The site on this Bacillota spore coat protein posed a problem of mixed chemistry. Its helices exposed aromatic and aliphatic side chains alongside glutamates and other polar groups, so a nanobody (VHH) had to cover a greasy surface without stranding those groups away from water. All structures and binding effects described here came from computation, not measurement.

Target sequence: MKNIATKELNYVKDFLSWELLSAKKCYQYAQQETNPQRKQLFMDTVNVHQQNYMSLLNYINQLNNEKNNTNTMNMNQGGQVH

Starting nanobody: QVQLQESGGGLVQAGGSLRLSCAASGRTDGIILMAWFRQTPGKEREFVAAIQWGSGVALYADSVKGRLTISRGNAKNTVSLQMNVLKPDDTAVYYCAALVIDDGRVELYWGQGTQVTVSS

Folding the sequences together gives this model.
Amino acid sequence: MKNIATKELNYVKDFLSWELLSAKKCYQYAQQETNPQRKQLFMDTVNVHQQNYMSLLNYINQLNNEKNNTNTMNMNQGGQVH
Amino acid sequence: QVQLQESGGGLVQAGGSLRLSCAASGRTDGIILMAWFRQTPGKEREFVAAIQWGSGVALYADSVKGRLTISRGNAKNTVSLQMNVLKPDDTAVYYCAALVIDDGRVELYWGQGTQVTVSS
């Protein structure tokens, strides 16, 4: 099944927020780091979290567009429960 | 295609301890985090804990902080949930989950669950 169930979408949204927080925290640590190699490791980690964040965000946005079109056609369902 | 296998559930007396394990197999390269959820009959599945795969940073539900610990297991693509000072309220089916990003595709995979029963 391509689509994540409605309850699973909420979990993915929570993980999206966690990726953003993680990127911000790693950036803060990088700004405080004086060892260039450790600083670069923190910045590499920021980049990973940013990439994950963007992937999850794009997925959530695509799913919302698909669900809006589906919900318009199937108004009697409201939201899916499983 | 990720398969998740939980183990370590069982019956334990209140105040006791259990360690749950979950092994991921299949196309595991894209796992960005693994998590534990739990569910009691008639209630929604509840978040317990998660661990980011790259950094090892963990997140916990408020209800389990200080008692439960998520960590990477010894085997590759394995996570553990150490459960201490168990209470009857911890009785539930515990599900392992993996969030995967592969070539821009996002998938959430679930295991079949393992029963934890805490008797008074």

Numbering runs sequentially along each chain rather than by an antibody scheme. Every mutation was in the binder, and each step was built on and compared with the running best.

## Step 1: L33V/V106A

Binder Leu33 (CDR1) lay against target Phe15 and Trp18, and Val106 (CDR3) against target Leu56 and Tyr59. The L33V/V106A variant probably bound far less strongly and was dropped. It had no reliable modelled pose. Shortening both side chains may have left two hydrophobic patches underfilled, though their effects could not be separated.

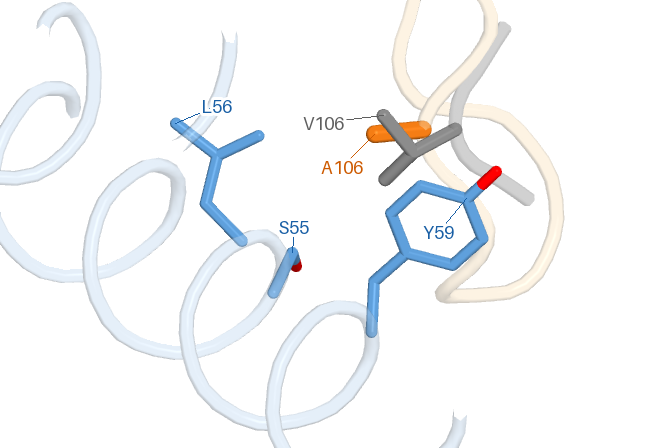
V106A beside target Ser55, Leu56 and Tyr59, with the old side chain gray, the new one orange and target residues blue. Only one of the repeated predictions is pictured each time, with dashes for its possible hydrogen bonds; a bond that most other predictions lack is treated as absent in the text.

## Step 2: L59F/I101F/L108N

Binder Leu59 (CDR2) contacted target Trp18. In CDR3, Ile101 met target Asn52, Ser55 and Leu56, and Leu108 met target Glu8 and Tyr11. Incorporating L59F/I101F/L108N was predicted to reduce affinity sharply, so the starting design stayed. No placement could be trusted. The rigid rings may have crowded the helices, or asparagine may have been a poor substitute for a nonpolar contact.

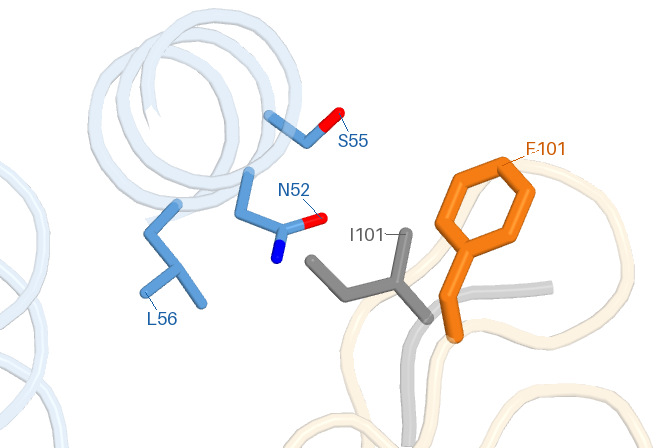
I101F, laid onto the earlier design's pose, with target Asn52, Ser55 and Leu56.

## Step 3: A35I/Q52K

Binder Ala35 (CDR1) grazed target Phe15, while Gln52 (CDR2) rested on target Trp18 and hydrogen-bonded to Ser22. The A35I/Q52K variant's computed affinity decreased greatly, and it was set aside. Its pose was uncertain. Lysine cannot accept a hydrogen bond as glutamine can, and isoleucine may have needed more room than position 35 offered.

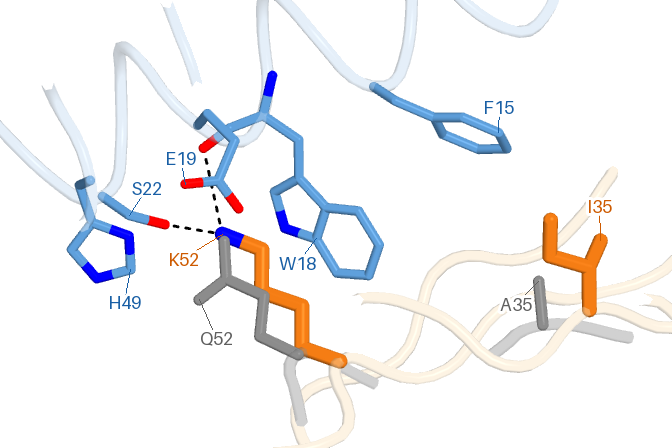
Q52K and A35I with target Phe15, Trp18, Glu19, Ser22 and His49.

## Step 4: V57R/L59W

Both CDR2 residues faced target Trp18, Val57 lightly and Leu59 closely. The V57R/L59W variant was expected to bind much less strongly and was not kept. Again no dependable pose emerged. Two large side chains beside the target's indole may have been too much bulk.

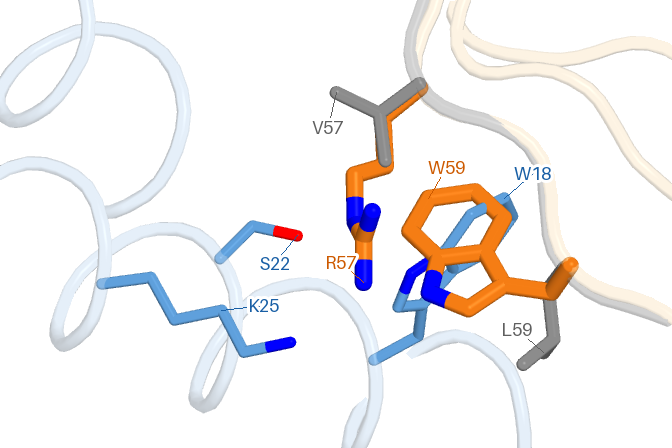
L59W and V57R, laid onto the earlier design's pose, with target Trp18, Ser22 and Lys25.

## Step 5: L33I/G54A

Binder Leu33 sat on target Phe15 and Trp18, whereas Gly54 (CDR2) had no lasting contact. Incorporating L33I/G54A was predicted to boost affinity, and this became the running best.

Ile33 kept both aromatic partners, and Ala54 reached target Val48. Binder Gln52 gained a hydrogen bond to target Glu19, Ile32 reached target Leu56, and Ala50 met target Phe15, which binder Phe37 released. Small nonpolar changes may have seated CDR1 and CDR2 more snugly, but neither mutation could be credited alone.

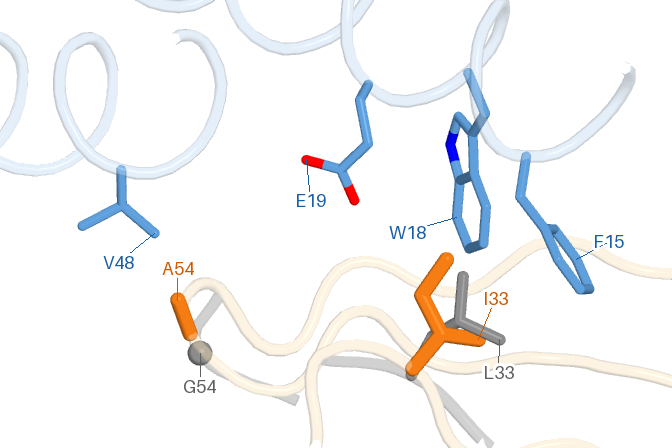
L33I and G54A with target Phe15, Trp18, Glu19 and Val48.

## Step 6: I33R/S55T

Binder Ile33 covered target Phe15 and Trp18, and binder Ser55 (CDR2) brushed target Thr45 and His49. The I33R/S55T variant's predicted affinity fell steeply, and it was discarded. With no credible pose, the cause was open, although burying a long, charged arginine against the aromatic pair seemed likely to be costly.

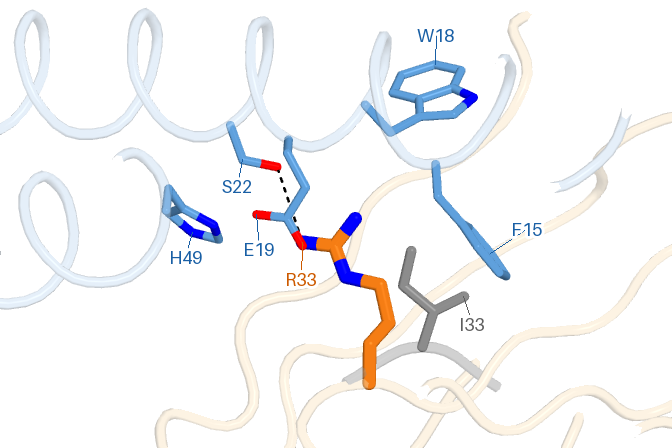
I33R with target Phe15, Trp18, Glu19, Ser22 and His49.

## Step 7: I33Y/L108N

Binder Ile33 still contacted the same aromatic pair, and Leu108 now leaned on target Glu8. The I33Y/L108N variant probably bound far less strongly, leaving the running best unchanged. Its placement was unresolved. Tyrosine may have been too large for position 33, but L108N had also been part of the predicted loss in step 2.

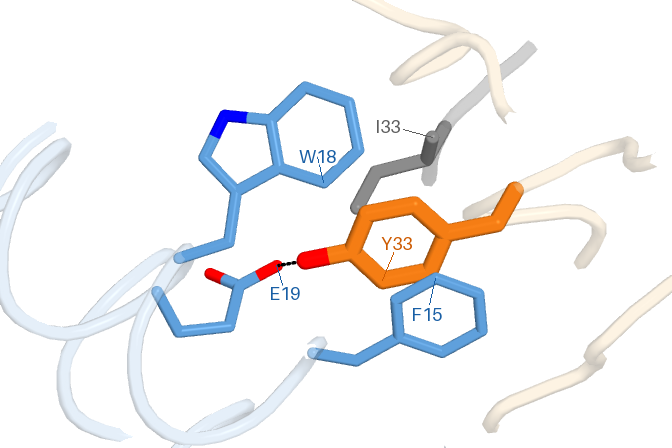
I33Y with target Phe15, Trp18 and Glu19.

## Step 8: S55G/A58T

In CDR2, binder Ser55 lightly touched target Thr45 and His49, and Ala58 skimmed target Trp18. Incorporating S55G/A58T was computed to raise affinity, and both mutations were carried forward.

Gly55 only grazed target Thr45, and Thr58 remained marginal to Trp18, but neighbouring binder Val57 now settled against that indole. The benefit may have been indirect, since glycine permits tight turns and threonine favors extended backbone.

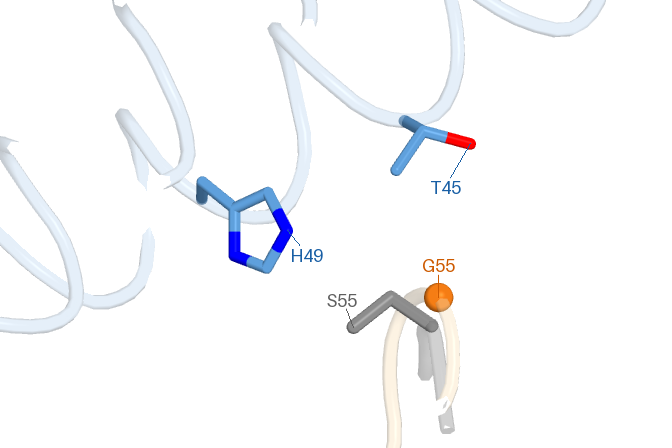
S55G with target Thr45 and His49.

## Step 9: V57S/V100T/E107D

Binder Val57 lay on target Trp18, while Val100 and Glu107 (CDR3) had no persistent partners. The V57S/V100T/E107D variant's modelled affinity increased, making it the running best.

Ser57 only brushed target Trp18 and Ser22, Thr100 still had no stable contact, and Asp107 grazed target Lys2 and Ile4. Binder Ile32 lost target Leu56. These contacts did not explain the gain. Polar groups may have suited the interface rim, and aspartate near lysine may have added weak attraction.

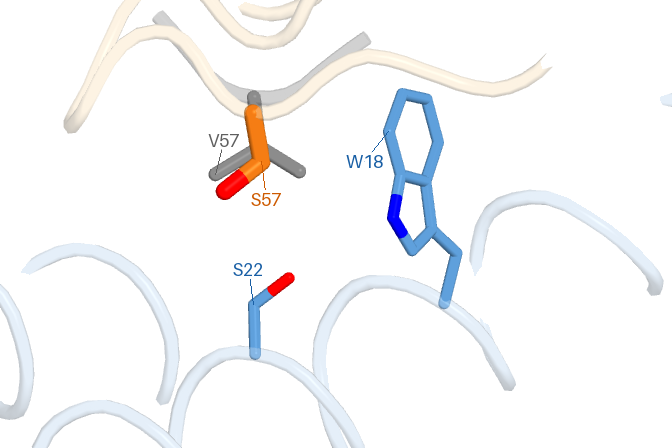
V57S with target Trp18 and Ser22.

## Step 10: R105L/L108W

In CDR3, binder Arg105 was in faint contact with target Lys2, and Leu108 rested on target Glu8. The R105L/L108W variant was expected to bind less strongly and was dropped.

Leu105 found no steady partner. Trp108 hydrogen-bonded to target Glu8 and packed against Glu8, Tyr11 and Phe15. However, binder Arg45 lost its backbone hydrogen bond to target Tyr11, Leu99 left target Leu56, and Trp110 stopped packing against target Glu8. The large ring may have won its contacts by displacing others.

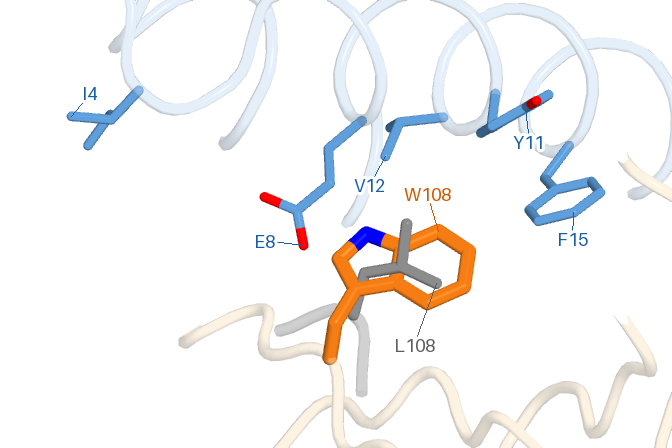
L108W with target Ile4, Glu8, Tyr11, Val12 and Phe15.

## Step 11: I32Q/I51Y

Binder Ile32 (CDR1) lay against target Asn52, and Ile51 (CDR2) just reached target Trp18. Incorporating I32Q/I51Y was predicted to reduce affinity, so neither was retained.

Gln32 added a hydrogen bond to target Asn52, while Tyr51 stayed peripheral. In the binder framework, Phe47 gained target Tyr11 and Phe15 and Glu44 met target Lys7, but Trp110 lost its hydrogen bond and packing with target Glu8, along with Tyr11. The binder had apparently shifted, perhaps at a cost the new bond could not repay.

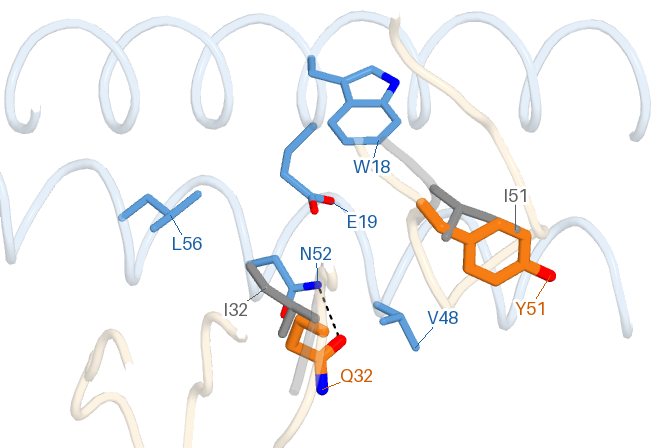
I32Q and I51Y with target Trp18, Glu19, Val48, Asn52 and Leu56.

## Step 12: L99F/L108Q

Binder Leu99 (CDR3) bridged target Phe15 and Leu56, and Leu108 contacted target Glu8. The L99F/L108Q variant's computed affinity decreased, and the running best stood.

Phe99 exchanged target Leu56 for Tyr11, and Gln108 hydrogen-bonded to target Glu8, Tyr11 and Tyr59. Binder Ser57 also bonded to target Trp18. Meanwhile, binder Ile101 lost target Leu56, Gln52 lost a contact with target His49, and the Arg45 backbone bond disappeared. Hydrogen bonds must compete with water, and these likely failed to offset the uncovering of Leu56.

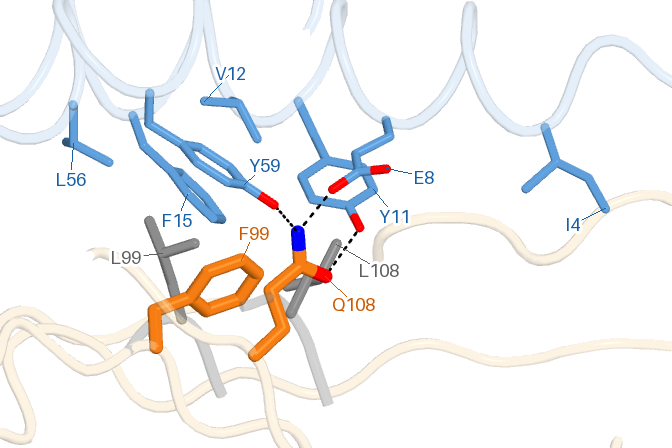
L108Q and L99F with target Ile4, Glu8, Tyr11, Val12, Phe15, Leu56 and Tyr59.

## Step 13: A54I/T58K/L99P

Binder Ala54 touched target Val48 and by now made a backbone hydrogen bond to His49. Thr58 skimmed target Trp18, and Leu99 spanned target Phe15 and Leu56. The A54I/T58K/L99P variant probably bound far less strongly and was set aside.

Ile54 kept target Val48 without the backbone bond, Lys58 remained marginal, and Pro99 retained only target Phe15. Binder Ile101 lost target Asn52 and Leu56, although Ile32 regained the latter. Proline may have distorted CDR3, and isoleucine may have crowded the CDR2 turn.

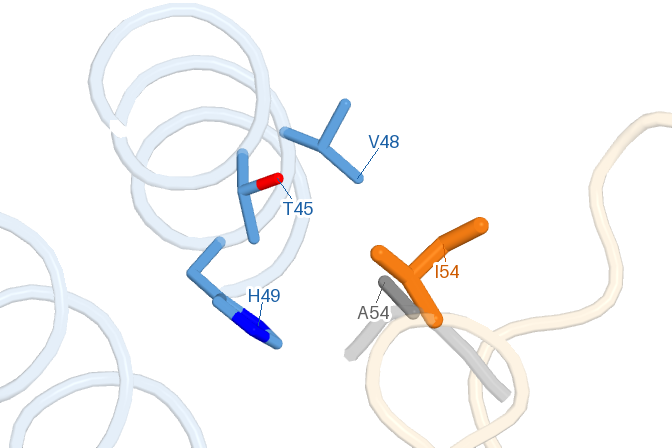
A54I with target Thr45, Val48 and His49.

## Step 14: I33T/L59R

Binder Ile33 contacted target Phe15 and Trp18, and Leu59 flanked that same indole. Incorporating I33T/L59R was predicted to leave affinity about the same, and the running best was kept.

Thr33 held only target Phe15, Arg59 maintained the Trp18 contact, and binder Ile32 recovered target Leu56. Arginine's flexible chain could plausibly stand in for leucine. Since threonine resembles valine in shape, this also hinted that V106A mattered in step 1, though neither change was tested alone.

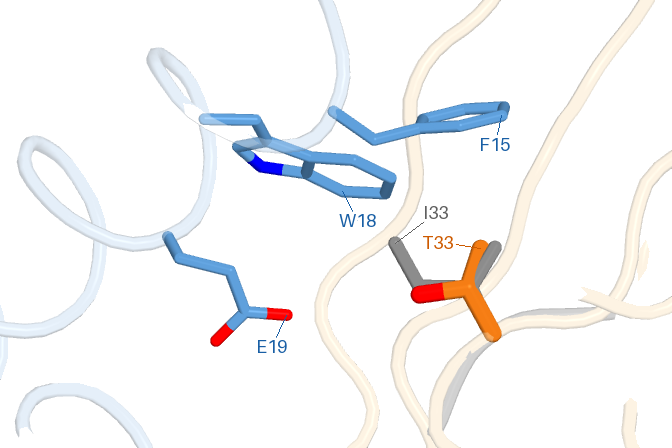
I33T with target Phe15, Trp18 and Glu19.

## Step 15: Q52L/T58K/L108M

Binder Gln52 lay against target Trp18 and His49 and hydrogen-bonded to Glu19 and Ser22. Thr58 grazed target Trp18, and Leu108 met target Glu8. The Q52L/T58K/L108M variant's predicted affinity decreased greatly, and it was discarded.

Leu52 contacted target Trp18, Glu19 and His49 but could form neither bond. Lys58 stayed peripheral, Met108 moved to target Tyr11, and binder Trp110 lost its bond to target Glu8. Leaving these polar groups unpartnered was a likely cost, though T58K also featured in the predicted loss of step 13.

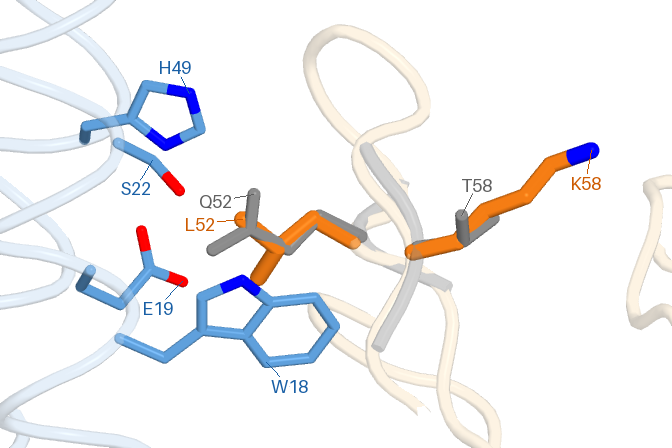
Q52L and T58K with target Trp18, Glu19, Ser22 and His49.

## Step 16: A50G/A54G

In CDR2, binder Ala50 sat against target Trp18, and Ala54 contacted target Val48 and bonded through its backbone to His49. The A50G/A54G variant probably bound about as strongly and was not adopted.

Gly50 scarcely reached target Trp18, and Gly54 lost Val48 but preserved the backbone bond. Binder Phe37 and Phe47 closed onto target Phe15, and Glu44 met target Lys7. These framework contacts may have compensated for the missing methyl groups.

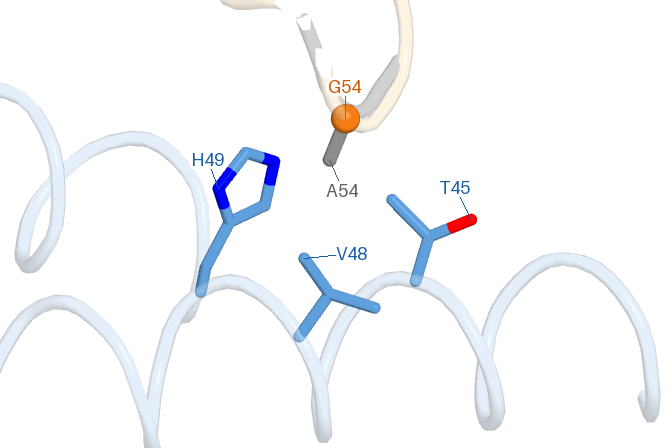
A54G with target Thr45, Val48 and His49.

## What the predictions favored

The overall best was the step 9 design, carrying L33I/G54A/S55G/V57S/A58T/V100T/E107D. It was predicted to bind far more strongly than the start, with a confidently modelled interface.

Final nanobody: QVQLQESGGGLVQAGGSLRLSCAASGRTDGIIIMAWFRQTPGKEREFVAAIQWAGGSTLYADSVKGRLTISRGNAKNTVSLQMNVLKPDDTAVYYCAALTIDDGRVDLYWGQGTQVTVSS

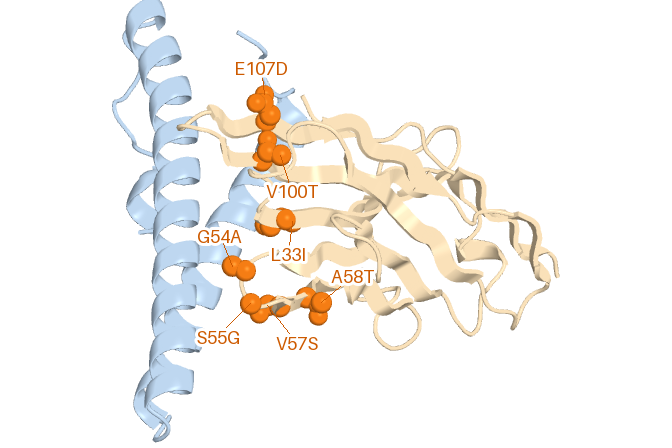
The final complex, with the target pale blue, the binder pale orange and side chains that differ from the start as orange spheres.

The predictions favored moderate-sized aliphatic side chains over the target's hydrophobic patches. Binder Ile33 covered target Phe15 and Trp18, with Ala50 and Leu59 flanking Trp18, and Leu99, Ile101 and Val106 surrounded target Leu56. Threonine at 33 and arginine at 59 were tolerated together.

Binder Gln52 supplied an amide for target Glu19 and Ser22, and a small residue at 54 was compatible with the backbone bond to target His49. Beside binder Leu108, framework Phe37, Arg45 and Trp110 held target Tyr11, with Trp110 also bonding to Glu8. Small or polar residues appeared to suit binder positions 55, 57, 58, 100 and 107.

Because mutations came in groups, the cautions remained inferences. The predictions disfavored variants with aromatic rings at binder positions 33, 59, 99 or 101, arginine at 33, proline at 99, lysine at 58, or any tested replacement of Gln52 or Leu108. They also disfavored adding hydrogen bonds at the expense of target Leu56 coverage or the framework's hold on target Glu8 and Tyr11.